# A minibinder against a Eubacteriales acetyltransferase

The target is an acetyltransferase from Eubacteriales.

Target sequence: MQLRQANKTDVSQLINMRLAYLAEDYDGLTEEQTDTIRVQLLDYFGKHLNRDLFVYVCEDNAVIVSTVFLLISEKPANPSFLTGLTGTIMNVYTLPHYRKRGIAGNLIRMAIQDAKSKKLSYIDLKATQAASSLYRKLGFAPDESKYLSMRYYINID

Starting binder sequence: MKELLKKIVELLAELKKDKDPIHLAFILENIIANIAENGEISEKDLKAYKTIAKTFKEYKKEEEKQ

Modelled complex:
């Protein structure tokens, strides 16, 4: 098995791994959701892969079996991110048969090293309760913000 | 070639009975399409097929132990 950064030849499998992750996270996807997301992902990876989206994969003989996405954002700087650059880890997903072998942890370490070289001020992620001990061991800590998170939903009907 | 294609189609059918390996099923569907288009299986696609077949076989062994 090989740990590496993804490239454009991986896009078909990256789309499938994203859809597998979402299907598990949302207890399935409708056919319409799957088709819509697939179309968006094809365009998205074409524009963003290795520009502001970086993907770390574990490959077992031509099959991608684990992914970690790192999305880099540039924002007007503030004291919490003086470089203006932050990262978000998402799509931490390993095929069920390959789990509990330390693969995800090693891919996240690759993402952290790349974030350091790219001068990101920090990386954040949303962890399930079950995964929190893994992320704490990797150096993540709960985000203690003085701000409330609020959302306005845009209705497209 | 027909015999290999039959084995790939049979493996795909087995995978589709299981909710979790949907991404492996998509890989097999792509391999089948490539064989249909090119009349041959590439070395990369053959490796992917063998890996999926091995992974599914190991998965079924683990399931039987539980």
């Amino acid at each position: 098995m090989q740990l590496r950064q993804a490239n454009k030849t991986d896009v078909s499998q990256l789309i499938n791994m994203r859809l597998a992750y979402l299907a598990e996270d949302y207890d399935g996807l409708t056919e319409e959701q799957t088709d819509t997301i697939r179309v968006q992902l094809l365009d998205y990876f074409g524009k963003h892969l290795n520009r502001d989206l970086f993907v770390y994969v574990c490959e077992d003989n031509a099959v991608i079996v684990s992914t970690v996405f790192l999305l880099i954002s540039e924002k007007p700087a503030n004291p919490s991110f003086l470089t203006g650059l932050t990262g978000t880890i998402m799509n931490v997903y390993t095929l069920p048969h390959y789990r509990k072998r330390g693969i995800a942890g090693n891919l996240i370490r690759m993402a952290i090293q790349d974030a350091k070289s790219k001068k990101l001020s920090y990386i954040d992620l949303k962890a399930t309760q079950a995964a929190s001990s893994l992320y704490r061991k990797l150096g993540f800590a709960p985000d203690e913000s003085k701000y409330l998170s609020m959302r306005y939903y845009i209705n497209i009907d | 070639m027909k015999e290999l294609l039959k084995k790939i189609v049979e493996l795909l059918a087995e995978l589709k009975k299981d909710k979790d390996p949907i991404h492996l099923a998509f890989i097999l569907e792509n391999i089948i399409a490539n064989i249909a288009e090119n009349g041959e299986i590439s070395e990369k696609d053959l490796k992917a097929y063998k890996t999926i077949a091995k992974t599914f076989k190991e998965y079924k062994k683990e399931e039987e132990k539980q």

All structures and binding outcomes here come from prediction, and none has been measured.

## Helix 2 and its neighbours

The mutant H23→M/F26→M/N30→D is predicted to bind more tightly than its parent, the starting design. In the binder's second helix, M23 keeps the histidine's contacts with target N16, M17 and L95 and adds Q13. M26 extends from target N16 to L19 and A20, while position 30 trades a hydrogen bond to target S12 for one to N16. Flexible methionines plausibly fit this surface better than rings, although no edit is tested alone. This mutant becomes the parent.

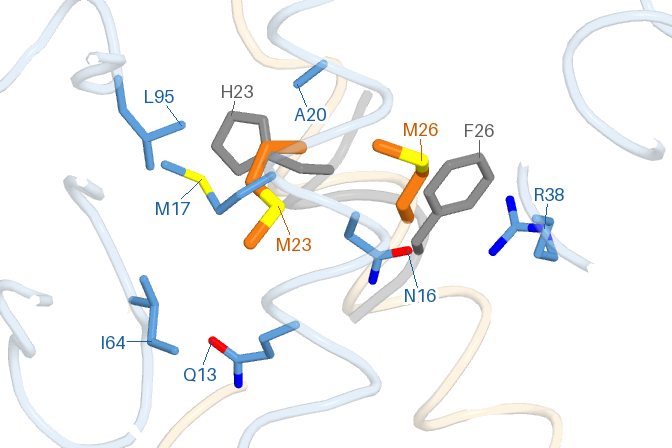
H23→M and F26→M near target Q13, N16, M17, A20 and L95, with old side chains gray, new ones orange and target residues blue. In every panel, a dashed line is a polar contact in that particular model; only those that persist from model to model count as bonds in the text.

M23→L/I52→A/E62→R is expected to weaken the interaction greatly, and yields no reliable bound model. In the parent, M23 spans the target's Q13–L95 patch, I52 rests on target V63, and E62 hydrogen-bonds to target H97. Branching, shortening and charge reversal, respectively, could each disturb these contacts. The parent is kept.

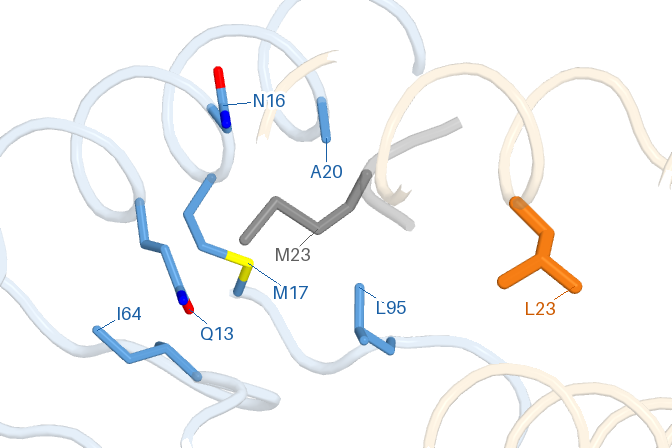
M23→L overlaid on the parent's pose, near target Q13, N16, M17 and L95.

With D18→H/I22→L, predicted affinity increases. Binder loop position 18 has no lasting target contact with either residue, and L22 only grazes target A20 and A23, where I22 sat against A20. The contacts do not explain the gain, though leucine generally suits a helix better than isoleucine. Both edits are carried forward.

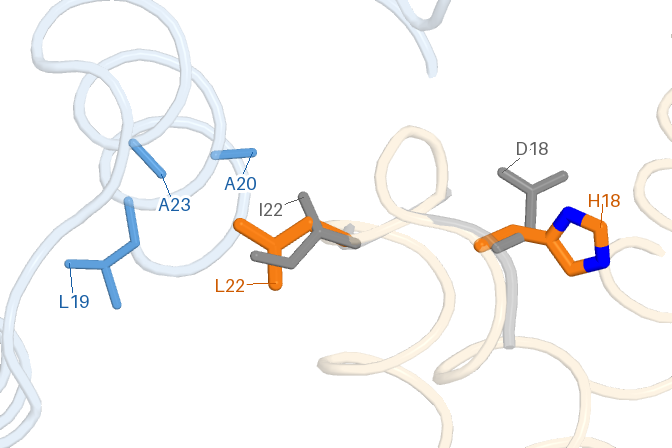
I22→L and D18→H, with target L19, A20 and A23.

Against this new parent, D30→E/E58→D is computed to be far worse. Both edits preserve charge but alter reach. The longer E30 bonds to target S12 instead of N16, and the shorter D58 touches target H97 without hydrogen-bonding to it. Binder M23 also slips off target Q13, M17 and L95 toward A20, suggesting that side-chain length helps position the whole helix.

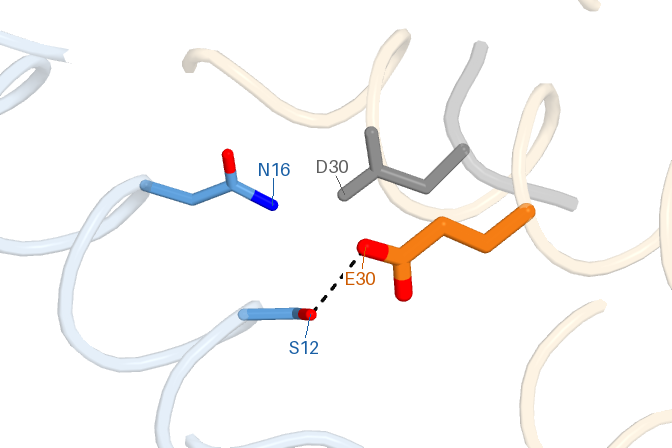
D30→E beside target S12 and N16.

The predicted affinity of L24→K/I27→H/D30→A sinks far below the parent's, with no dependable pose. Before the edits, L24 brushes target V63 and L95, I27 lies against target Q13, and D30 bonds to target N16. Putting polar groups in place of two hydrocarbon side chains may be costly, and alanine cannot supply that bond.

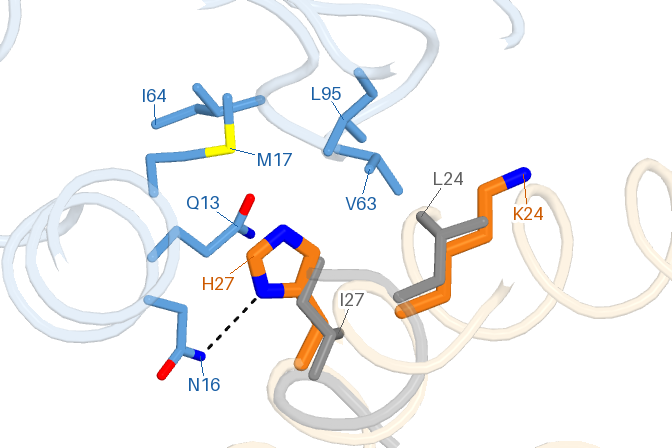
I27→H and L24→K, with target Q13, N16, V63 and L95.

## Helix 3 and the interface rim

D20→E/P21→H/T55→V is modelled as binding far more tightly than the parent. In the binder's loop, position 20 still just reaches target P96, and position 21 still has no stable contact. In helix 3, T55 touched target H97 and hydrogen-bonded to Y98, whereas V55 nestles against both. A methyl in place of a hydroxyl may suit these aromatic rings, but the loop edits could also contribute. All three pass into the new parent.

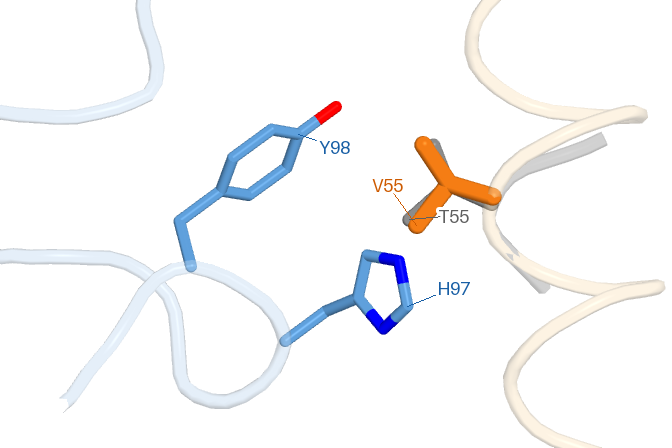
T55→V beside target H97 and Y98.

A36→L/K47→R leaves the predicted interaction about as it was. Binder position 36 stays clear of the target. R47 retains the lysine's contact with target A62 but not N61, so this site appears to accept another long, basic side chain. Neither edit is kept.

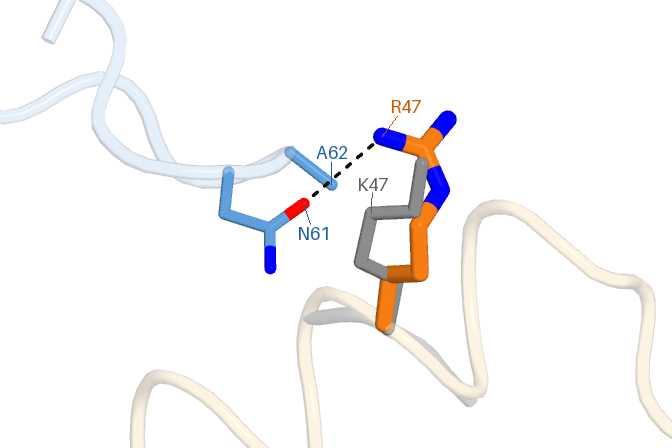
K47→R beside target N61 and A62.

With L22→V/D30→S/K47→H, computed affinity decreases sharply. V22 loses the leucine's light touch on target L19, A20 and A23. S30 merely skims target S12 and N16, without the aspartate's hydrogen bond, and H47 reaches target N61 but not A62. Binder M26 also leaves target A20. Each replacement is shorter, so lost reach is a plausible common cause.

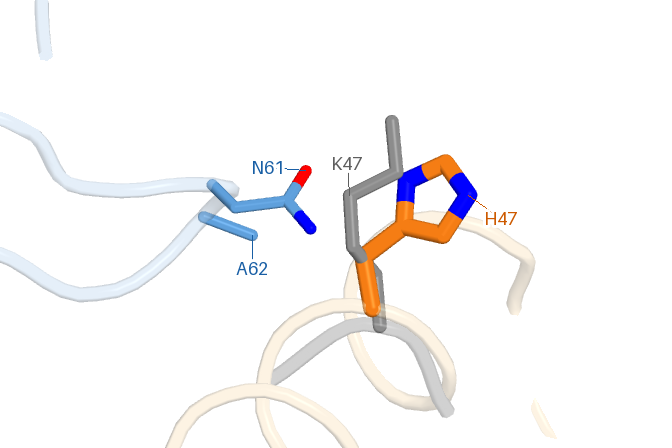
K47→H beside target N61 and A62.

Compared with the parent, L24→Q/A33→K is predicted to be roughly equivalent. Q24 meets target L95 more lightly than leucine does, and binder position 33 makes no contact either way. Binder T51 gains contact with target N61, while V55 loses Y98 and E58 loses its bond to H97. These shifts appear tolerable, but the parent stays.

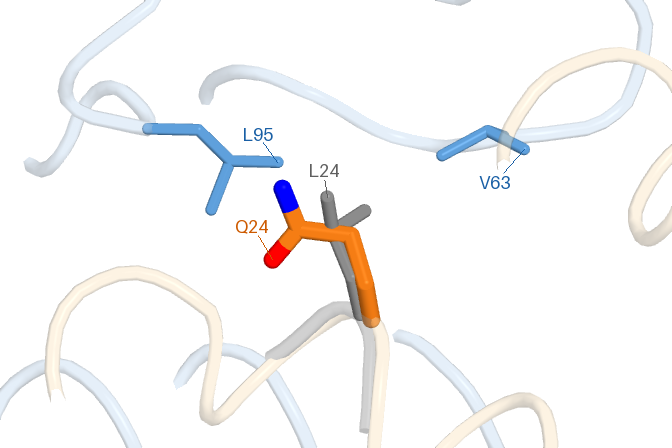
L24→Q near target V63 and L95.

The expected affinity of L22→P/A48→H falls far below the parent's, and no convincing complex emerges. Proline may distort the start of helix 2, where L22 lightly meets the target. Binder A48 lies directly against target A62, where a histidine ring may not fit. Either edit could be responsible.

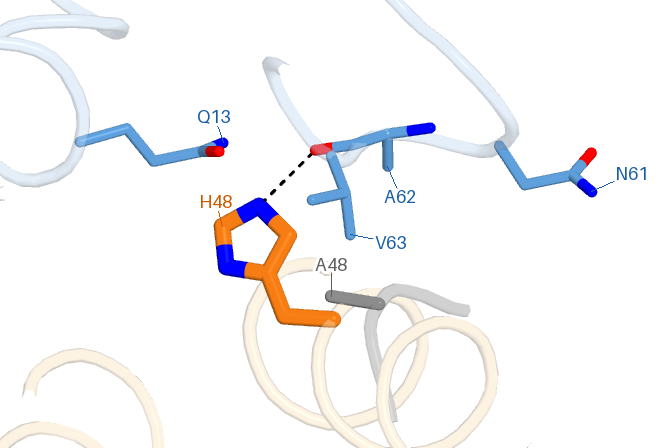
A48→H among target Q13, N61, A62 and V63.

## The face toward target Q13, V63 and L95

I27→L/E37→K/K57→R is predicted to be almost indistinguishable from the parent. L27 keeps the isoleucine's contact with target Q13 and adds V63, while binder positions 37 and 57 remain off the interface. Binder I52 loses target V63, M26 loses A20, and K44 loses its hydrogen bond to the backbone of T9. The new contact may simply offset the losses.

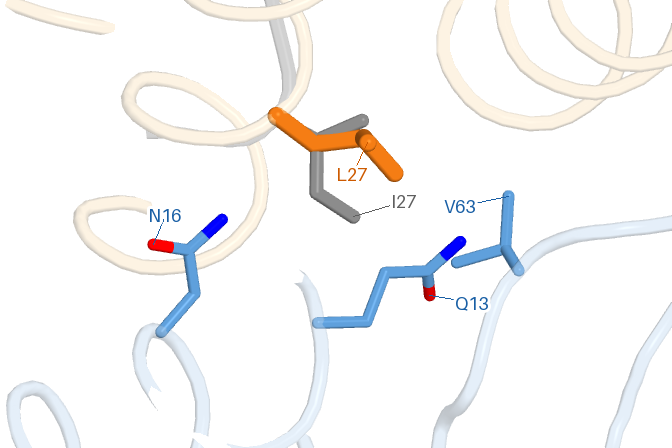
I27→L with target Q13, N16 and V63.

I27→L/N34→A/Y49→F leaves modelled binding essentially unchanged. Binder positions 34 and 49 do not engage the target before or after. Again L27 gains target V63 as I52 loses it, suggesting that the two binder residues compete for one surface. The bond from K44 to target T9 also disappears without evident cost.

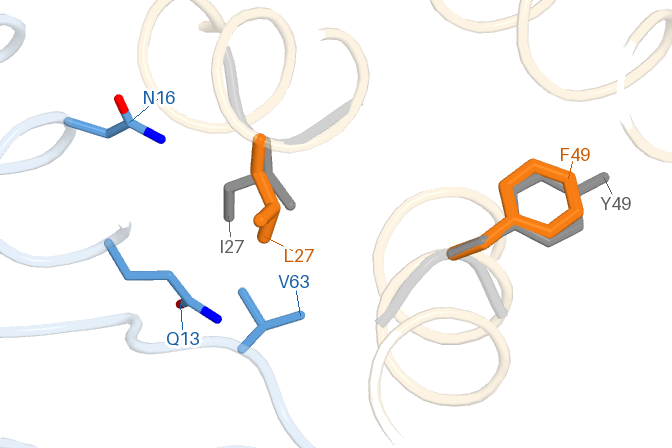
I27→L and Y49→F, with target Q13, N16 and V63.

With L24→Q/A25→Q/A36→L, predicted affinity decreases. Q24 again loosens the contact with target L95, and binder E58 again loses its bond to H97. Binder positions 25 and 36 have no steady partner on the target. Because L24→Q and A36→L each appear in a neutral mutant, suspicion falls on A25→Q or the combination, but the contacts do not settle it.

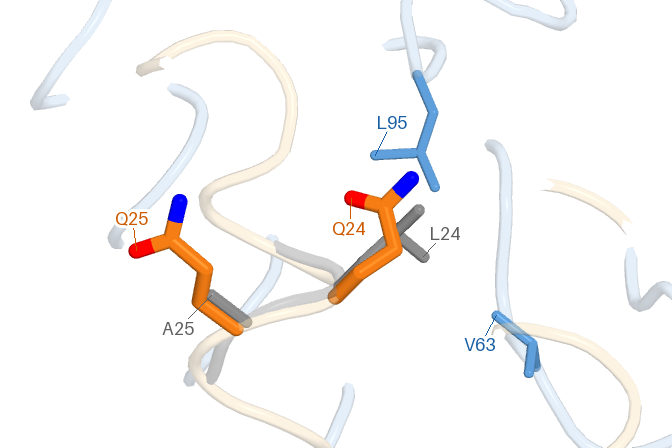
L24→Q and A25→Q, with target V63 and L95.

Set against the parent, K2→S/I27→L/Y49→F is computed to be about equal. Binder position 2, in helix 1, stays out of contact, as does position 49. L27 once more touches target Q13 and V63, while I52 leaves V63 and M26 leaves A20. Leucine thus seems acceptable at position 27 but offers no advantage, and the parent keeps isoleucine.

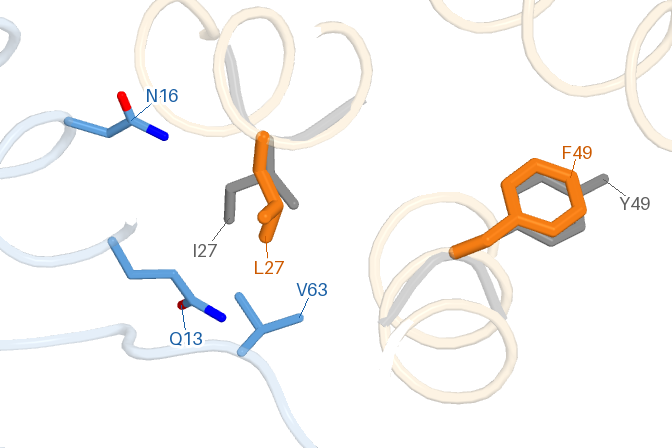
I27→L and Y49→F near target Q13, N16 and V63.

## Charged positions across the interface

The predicted affinity of D30→H/K47→V/E62→M drops far below the parent's. H30 bonds to target S12 rather than N16. V47 preserves contact with target N61 and A62, and position 62 still only brushes target H97. Binder M26 and K44 lose target A20 and T9, respectively, but neutral mutants share those losses. The switch at position 30 and the removal of three charges are likelier causes.

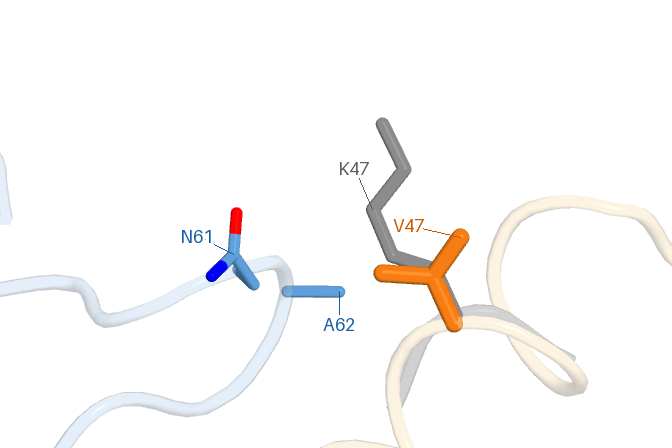
K47→V beside target N61 and A62.

M23→D/V55→I/E58→R is predicted to bind far more loosely than the parent. D23 touches target A20 and L95 but gives up Q13, N16 and M17, bringing charge to a patch that methionine covered. I55 retains target Y98 but not H97. R58 forfeits the bond to H97 and approaches target R101, where like charges probably repel. An added bond from binder D30 to target S12 does not compensate.

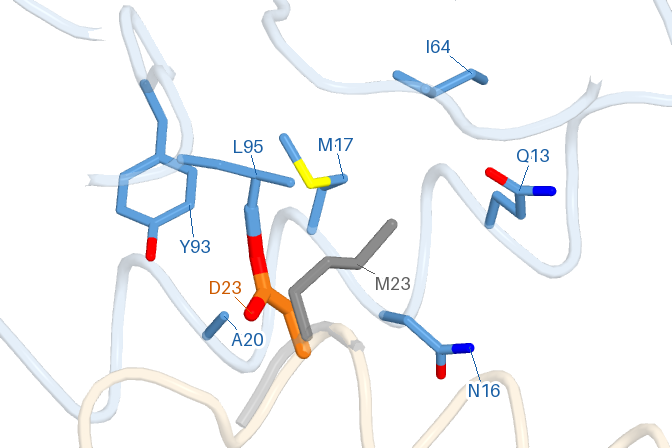
M23→D among target Q13, N16, M17, A20 and L95.

K44→E/K47→H/E58→I is expected to weaken binding severely, leaving no trustworthy pose. In the parent, K44 donates a hydrogen bond to the backbone of target T9, K47 lies along target N61 and A62, and E58 bonds to target H97. Glutamate cannot donate as lysine does, histidine is shorter, and isoleucine has no polar tip, so several supports may fail together.

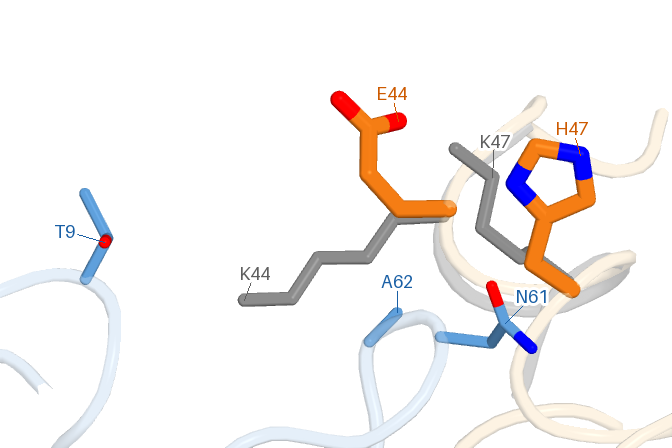
K44→E and K47→H, with target T9, N61 and A62.

## What the target wants

The best design is the mutant made by D20→E/P21→H/T55→V, which also inherits H23→M/F26→M/N30→D and D18→H/I22→L. It has a confidently modelled interface and is predicted to bind far better than the starting design.

Final binder sequence: MKELLKKIVELLAELKKHKEHLMLAMILEDIIANIAENGEISEKDLKAYKTIAKVFKEYKKEEEKQ

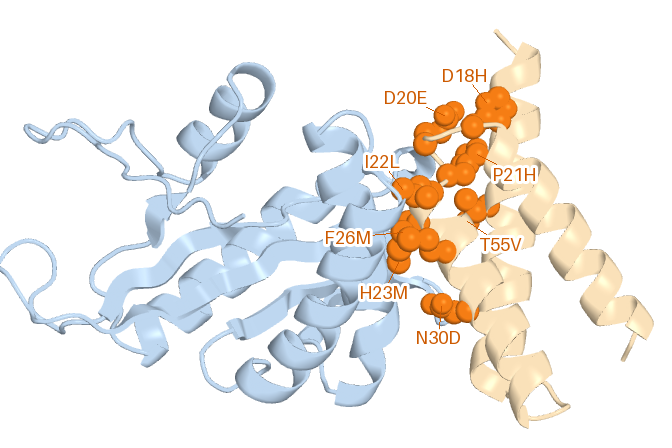
The final complex, with the target pale blue, the binder pale orange and side chains that differ from the start as orange spheres.

On binder helix 2, the predictions favor flexible, nonpolar methionines at 23 and 26, covering target Q13 to A20 and L95. Position 27 takes isoleucine or leucine against target Q13, and leucine at 24 meets L95, with glutamine sometimes tolerated. Position 30 favors aspartate bonded to target N16. Every mutant replacing it fares far worse, although each carries other edits.

On helix 3, they favor a long, basic residue at 47, alanine at 48, threonine at 51 and isoleucine at 52, facing the target's D60–V63 stretch. Valine at 55 and glutamate at 58 suit target H97 and Y98. The hydrogen bonds made by binder K44 and E58 can each lapse without a predicted penalty, yet mutants replacing those residues fare poorly.

With the caution that these edits are tested in groups, the predictions argue against charge or branching at binder position 23, proline at 22, bulk at 48, a changed side-chain length at 30, and positive charge at 58 near target R101.